Interviewer: How does the starting design, a 69-residue minibinder, sit on its target, a WGR domain-containing protein from Bacillota?

The target sequence, possibly a single domain, is: MRKTLIYKKRVQDETGREYILWYSLVIRVAEHGRIYGVEIEKTNEYGRQERALIAGISEEKKETQYFLERLWCGAAMPAELNALYDDYIGEKEWQDDRGIYAAC

The starting binder is: MTFDELLDLMDELEDRLSPEQLEEFEAANARYNRAFRRVPGSLGSSDPEARAILERYADELRRMLEAAA

Predicted structure:
């Protein structure tokens, strides 16, 4: 499984502590092609890390990259990833096919 | 170069590279990840350091693709 860091964002929590959020595209080679996922990593000043991973979102890179971009634009935290993915899946079932939307 | 173009280039390399050449590609990707962790800006931003890292990685990948042809 290969991970490529695509985005990062420096954020401040409610207590004023700064964190860096890292947004990665994750690629796994399957029998008939590649499957794409996302990872959110949160790091703080003390070197503590929190990670969340969804390894197999779609066989379509563009779809997974779009989701990753939305995560980055919204400063999604690792703890929020699963809920945001559930929301994304619900939207996708009813969403028309549209072009890429630059948010940031 | 856009992130879309970079990701397309990486897919093309994975399609064309031998297993031995894929090890070189994985090492380059690891170096890219380490370099990116050290810059202050996002790769999608106007930060010149982030842009430079993206451009260097893209140049490296293009050279690998040419060597595989």
């Amino acid at each position: 499984m290969r991970k490529t860091l695509i985005y990062k964002k420096r954020v401040q929590d409610e207590t004023g502590r700064e964190y860096i959020l890292w947004y990665s595209l994750v690629i796994r080679v399957a029998e008939h092609g590649r499957i794409y996922g996302v990872e959110i990593e949160k790091t703080n000043e003390y070197g503590r890390q929190e990670r969340a991973l969804i390894a197999g979102i779609s066989e379509e890179k563009k779809e997974t990259q779009y989701f990753l971009e939305r995560l980055w634009c919204g400063a999604a935290m690792p703890a929020e990833l699963n809920a945001l993915y559930d929301d994304y899946i619900g939207e996708k079932e009813w969403q028309d096919d549209r072009g890429i939307y630059a948010a940031c | 170069m856009t992130f879309d173009e970079l990701l397309d280039l990486m897919d093309e390399l994975e399609d064309r590279l031998s297993p031995e050449q894929l090890e070189e590609f994985e090492a380059a990707n690891a170096r890219y990840n380490r370099a990116f962790r050290r810059v202050p800006g996002s790769l999608g931003s106007s930060d010149p350091e982030a842009r430079a890292i993206l451009e260097r990685y893209a140049d490296e990948l293009r050279r690998m693709l040419e060597a595989a042809a």

Designer: Every structure and effect here is predicted, with no binding measurements behind it. The binder's first helix sets acidic side chains against target Arg2, Arg34 and Lys61. Its second helix lies along the target strand from Arg2 to Lys8, hydrogen bonding to the backbone, and the following loop also reaches target Lys8.

Interviewer: What happens with D15Q and N33I together?

Designer: That variant comes out behind the start in the prediction. Binder Asp15 originally forms a salt bridge with target Arg34, while binder Asn33 hydrogen bonds to the backbone of target Lys3 and Leu5. The variant cannot be placed reliably, so its contacts are unknown and neither mutation can be singled out.

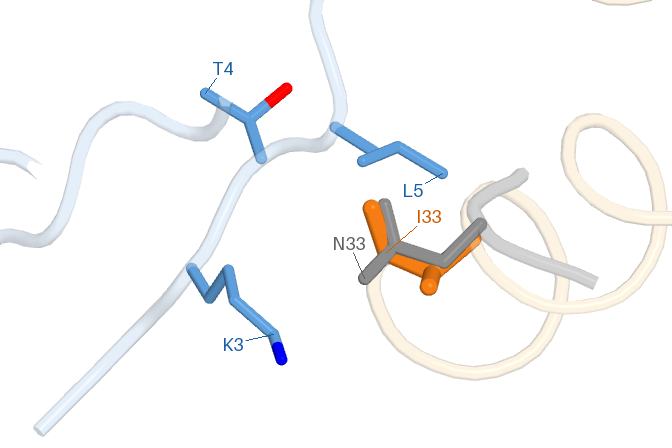
N33I is shown with the old side chain in gray, the new one in orange, and target Lys3, Thr4 and Leu5 in blue. These views use one predicted model apiece and draw its polar contacts as dashes; only those that persist from model to model count as bonds in the text.

Interviewer: And M10S?

Designer: It comes out about level with the start. Binder Met10 only grazes target Arg2 and Thr4. Serine hydrogen bonds to that arginine, which also trades a salt bridge with binder Glu26 for one with Asp11, to no clear benefit.

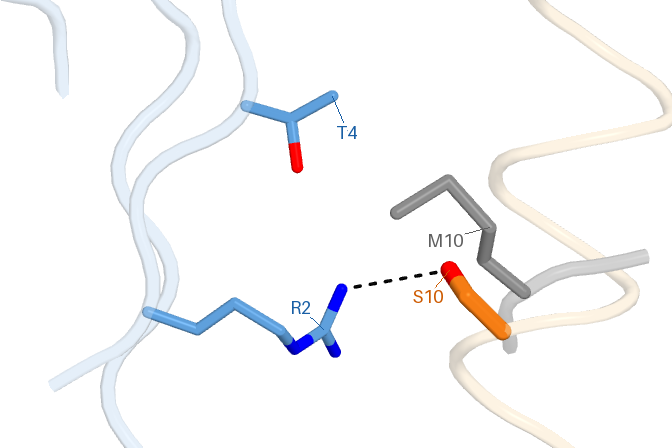
M10S is shown beside target Arg2 and Thr4.

Interviewer: What does N33L do?

Designer: The prediction puts it behind the start, which remains the current lead. Again no dependable pose emerges. Leucine is close to asparagine in size, but its side chain cannot hydrogen bond, which suggests that the links to the backbone of target Lys3 and Leu5 matter.

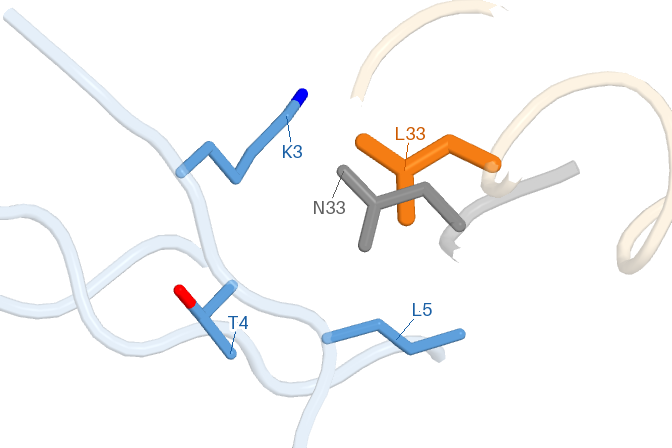
N33L is shown with target Lys3, Thr4 and Leu5.

Interviewer: How about M10E with R37K?

Designer: This pair comes out ahead and becomes the current lead. Unlike methionine, binder Glu10 forms a salt bridge with target Arg2 and hydrogen bonds to Thr4. Binder Lys37 keeps the arginine's contacts with target Leu5, Trp22 and Glu41, without its close approach to the like charge of target Lys3. Binder Leu7 also gains packing on target Thr4 and Ile6. Better charge matching is plausible at both sites, but their contributions cannot be separated.

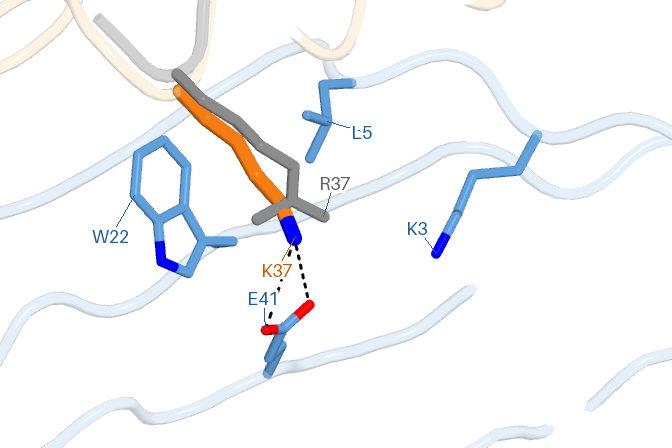
R37K is shown among target Lys3, Leu5, Trp22 and Glu41.

Interviewer: What about L43P, in the loop?

Designer: It finishes even with the current lead and is not kept. Proline rests against target Ile6, which leucine only brushes, and binder Ser42 gains a hydrogen bond to the backbone of target Lys8. However, binder Phe36 loses its packing on target Ile6 and Tyr7, perhaps offsetting the gains.

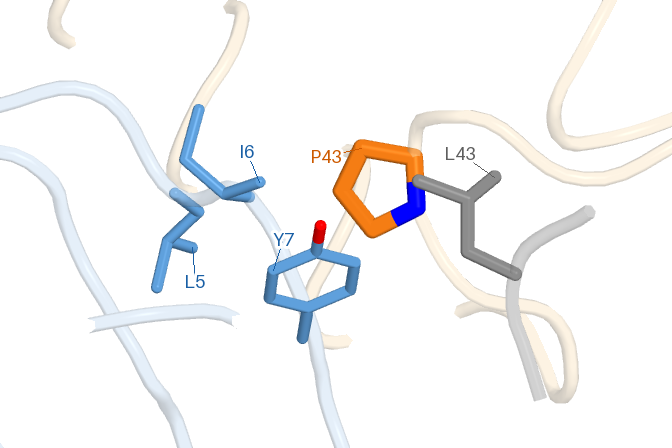
L43P is shown near target Leu5, Ile6 and Tyr7, with the old binder laid onto the new pose.

Interviewer: And changing that phenylalanine, with F36N?

Designer: The predicted result is about the same. The ring spreads over target Leu5 through Lys8, whereas asparagine packs only against Leu5 and hydrogen bonds to its backbone. The polar contact may compensate for the lost surface.

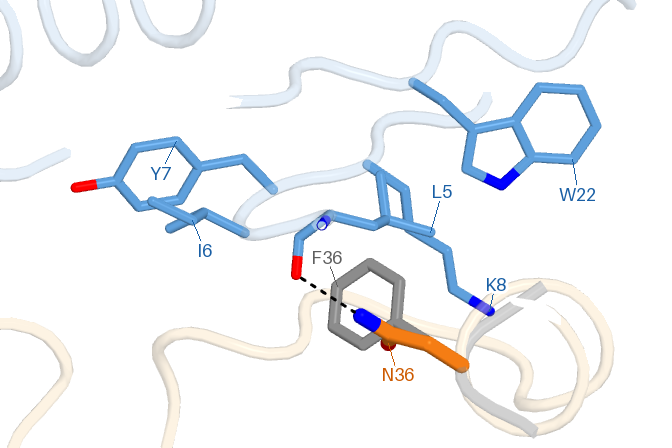
F36N is shown with target Leu5 through Lys8 and Trp22.

Interviewer: What comes of E10Q plus F36Y?

Designer: Another tie, so the current lead stands. Binder Gln10 keeps the hydrogen bond to target Thr4 but, being neutral, gives up the salt bridge with Arg2. Binder Tyr36 reaches target Trp22 and hydrogen bonds to the backbone of Ile6. The effects may cancel, or both may be small.

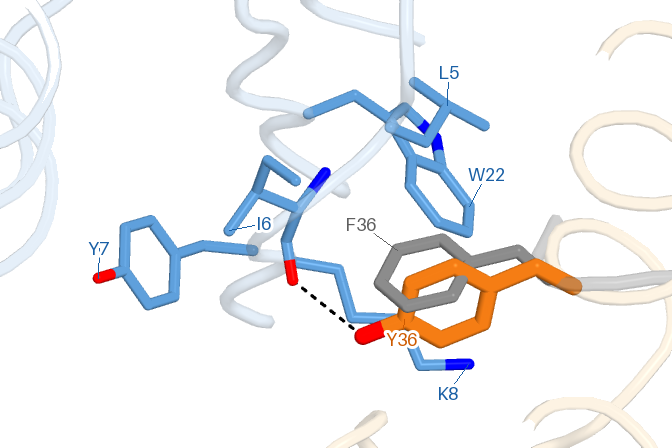
F36Y is shown against target Leu5 through Lys8 and Trp22.

Interviewer: How do D8P and D11G fare?

Designer: They come out behind. Both binder aspartates form salt bridges with target Lys61, and Asp11 also engages target Arg2, Arg34 and Tyr36. Proline makes no lasting contact, and glycine hardly reaches Lys61. Both replacements also tend to destabilize helices, so lost charge pairing may be only part of the cost.

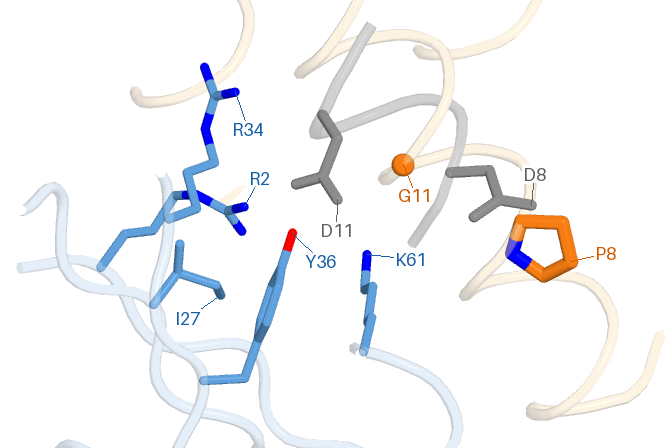
D8P and D11G are shown with target Arg2, Arg34, Tyr36 and Lys61.

Interviewer: What about E14D?

Designer: It draws level in the prediction and is not carried forward. Binder Glu14 bridges target Arg2 and Arg34. The shorter aspartate keeps the salt bridge with Arg2 and still leans on Arg34, which appears to be enough.

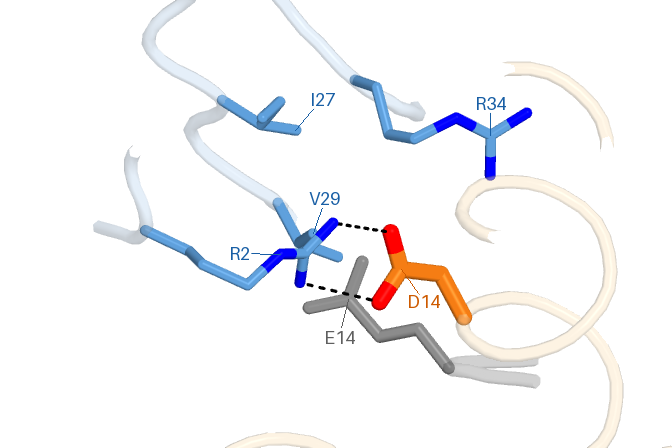
E14D is shown near target Arg2, Ile27, Val29 and Arg34.

Interviewer: And D4N with E14G?

Designer: That variant falls behind the current lead. Binder Asn4 preserves the aspartate's hydrogen bond to target Gln65, but binder Gly14 loses the salt bridges with target Arg2 and Arg34. The contacts point toward the glycine, although the pairing leaves that an inference.

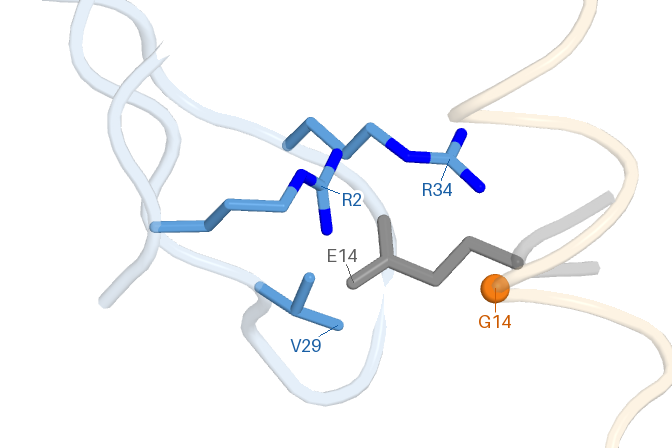
E14G is shown with target Arg2, Val29 and Arg34.

Interviewer: What does D4Q do?

Designer: It leaves the prediction essentially unchanged. The hydrogen bond to target Gln65 gives way to packing against target Lys62, so that bond seems dispensable. The binder keeps Asp4.

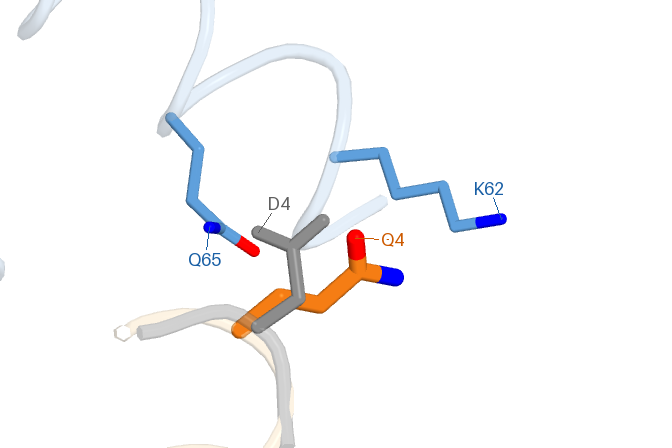
D4Q is shown beside target Lys62 and Gln65.

Interviewer: How about F25D and V39E?

Designer: Together they come out behind. Binder Phe25 lies against target Arg2; aspartate forms a salt bridge there instead, while binder Asp11 loses its own to that arginine. Binder residue 39 bonds to target Lys8 through its backbone either way. Another acid may be a poor substitute for the ring, though a cost from V39E cannot be excluded.

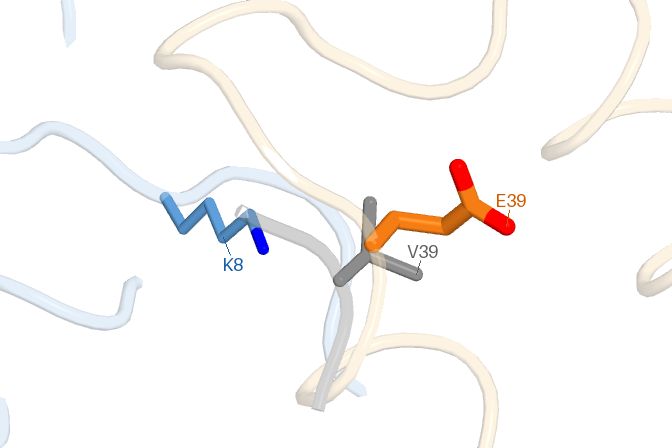
V39E is shown next to target Lys8.

Interviewer: What happens with F3I?

Designer: It comes out ahead in the prediction and joins the current lead. Both side chains nestle against target Ile6, so the contacts do not explain the gain. The smaller, branched shape may simply fit better.

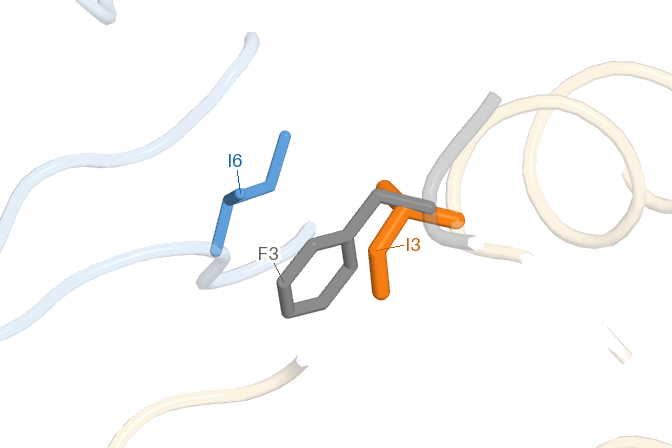
F3I is shown against target Ile6.

Interviewer: And E14D combined with N29W?

Designer: This one lands far behind. Binder Asp14 keeps the salt bridges with target Arg2 and Arg34. Binder Trp29 still bonds to the backbone of target Lys3 but loses asparagine's hydrogen bond to Thr4, and binder Asp4 lets go of target Lys62 and Gln65. Since E14D alone is neutral in the previous lead, the bulky tryptophan is the likelier cause, perhaps by shifting how the helices sit.

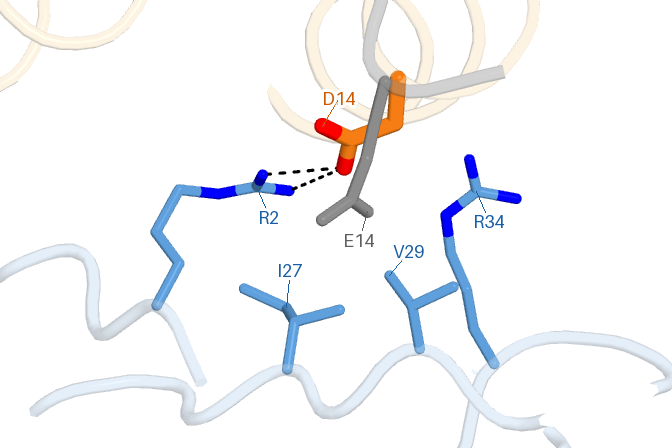
E14D is shown among target Arg2, Ile27, Val29 and Arg34.

Interviewer: What about L7G?

Designer: The prediction places it behind. Binder Leu7 fits among target Thr4, Ile6, Leu25, Lys61 and Gln65, whereas glycine retains just a backbone hydrogen bond to Lys61. Removing the side chain probably leaves a hollow and may loosen the helix.

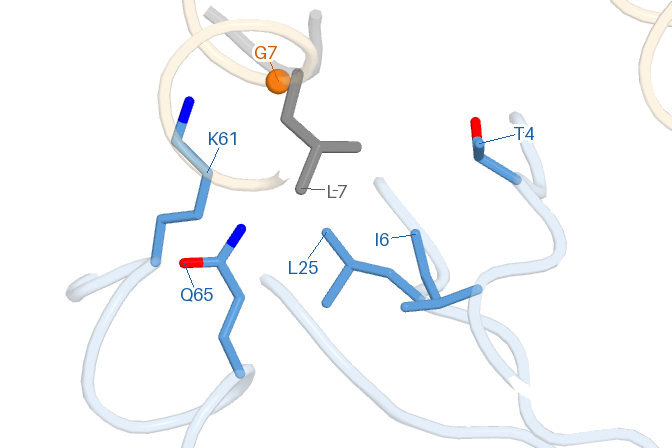
L7G is shown with target Thr4, Ile6, Leu25, Lys61 and Gln65.

Interviewer: How does L43P fare now that the binder carries Ile3?

Designer: This time it comes out ahead, and it is kept. Leucine touches target Ile6, while proline covers Leu5 as well. Binder Tyr32 gains packing on target Leu5 and the backbone of binder Phe36 bonds to target Lys8, though some packing is lost elsewhere. Given the earlier tie, proline's value seems to depend on the rest of the binder.

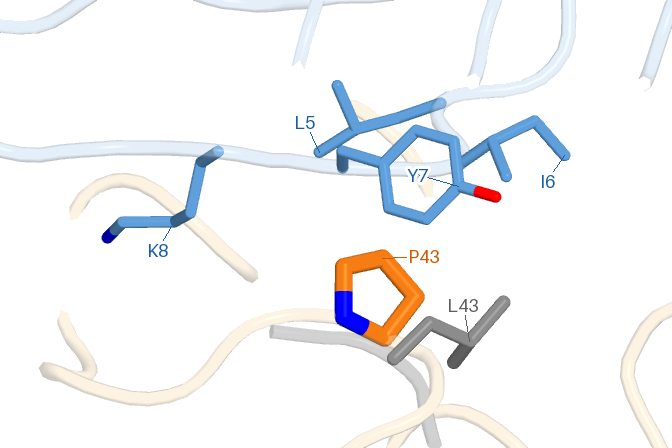
L43P is shown along target Leu5, Ile6, Tyr7 and Lys8.

Interviewer: What do D11E and N33H do?

Designer: They move ahead in the prediction, and both enter the current lead. Binder Glu11 holds on to target Arg34, Tyr36 and Lys61, though not Arg2. Binder His33 preserves the hydrogen bonds to the backbone of target Lys3 and Leu5 and adds packing from Lys3 through Leu5. Unlike leucine or isoleucine, histidine offers surface along with polar atoms, which may suit an exposed strand. Neither mutation appears alone, so the credit stays with the pair.

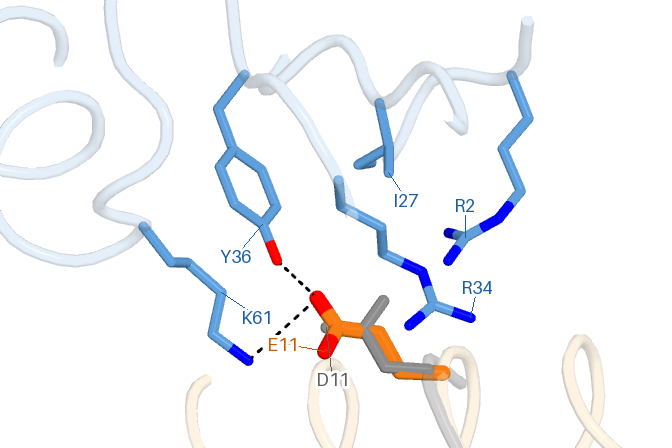
D11E is shown with target Arg2, Arg34, Tyr36 and Lys61.

Interviewer: And E10Y with E14Y?

Designer: That variant comes out far behind. Binder Tyr10 lies against target Thr4 and Ile27, and binder Tyr14 against target Arg2, Val29 and Arg34. The glutamates' salt bridges disappear, along with the hydrogen bond to target Thr4. Aromatic bulk apparently cannot replace negative charge on this basic patch.

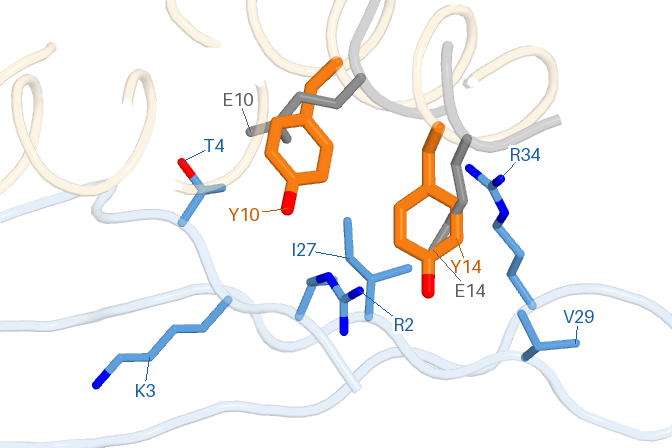
E10Y and E14Y are shown near target Arg2, Thr4, Ile27, Val29 and Arg34.

Interviewer: What about F25T with Y32V?

Designer: The prediction has them far behind too. Binder Phe25 rests on target Arg2, and binder Tyr32 both packs against target Leu5 and hydrogen bonds to its backbone. Neither replacement maintains contact with the target. Both are shorter and beta-branched, so lost reach and a less stable helix could each contribute.

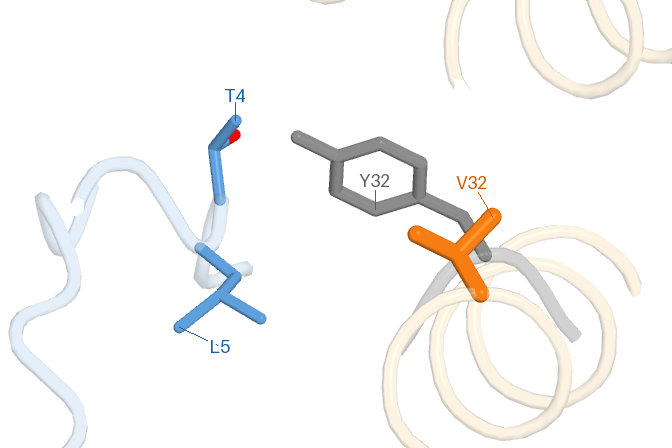
Y32V is shown beside target Thr4 and Leu5.

Interviewer: Which design is best overall?

Designer: The one carrying F3I, M10E, D11E, N33H, R37K and L43P. It comes out far ahead of the start, with a confidently predicted interface.

Its sequence is: MTIDELLDLEEELEDRLSPEQLEEFEAANARYHRAFKRVPGSPGSSDPEARAILERYADELRRMLEAAA

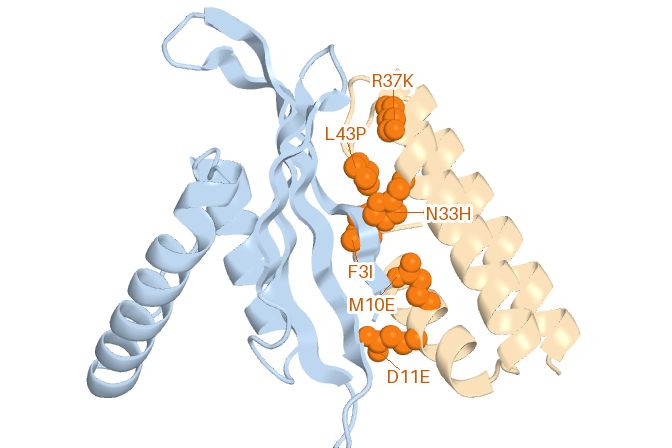
The whole final complex is shown with the target in pale blue, the binder in pale orange, and side chains that differ from the start as orange spheres.

Interviewer: So what does this target want from a binder?

Designer: The predictions favor an acidic face on the first helix, with binder positions 8, 10, 11, 14 and 15 meeting target Arg2, Arg34 and Lys61. Beside it they favor aliphatic packing from binder Ile3 and Leu7 around target Ile6.

Along the target's strand, they favor side chains that hydrogen bond to its backbone, as binder Asn29, Tyr32 and His33 do, with Phe25 covering target Arg2 and, in this setting, proline at loop position 43. Binder positions 4 and 36 look more tolerant.

They argue against aliphatic residues at binder position 33, great bulk at 29, glycine or proline on the first helix's contact face, tyrosines replacing the acids at 10 and 14, and stripping the rings from 25 and 32. Several of those warnings rest on paired mutations, so they are firmer for the combinations than for any single residue.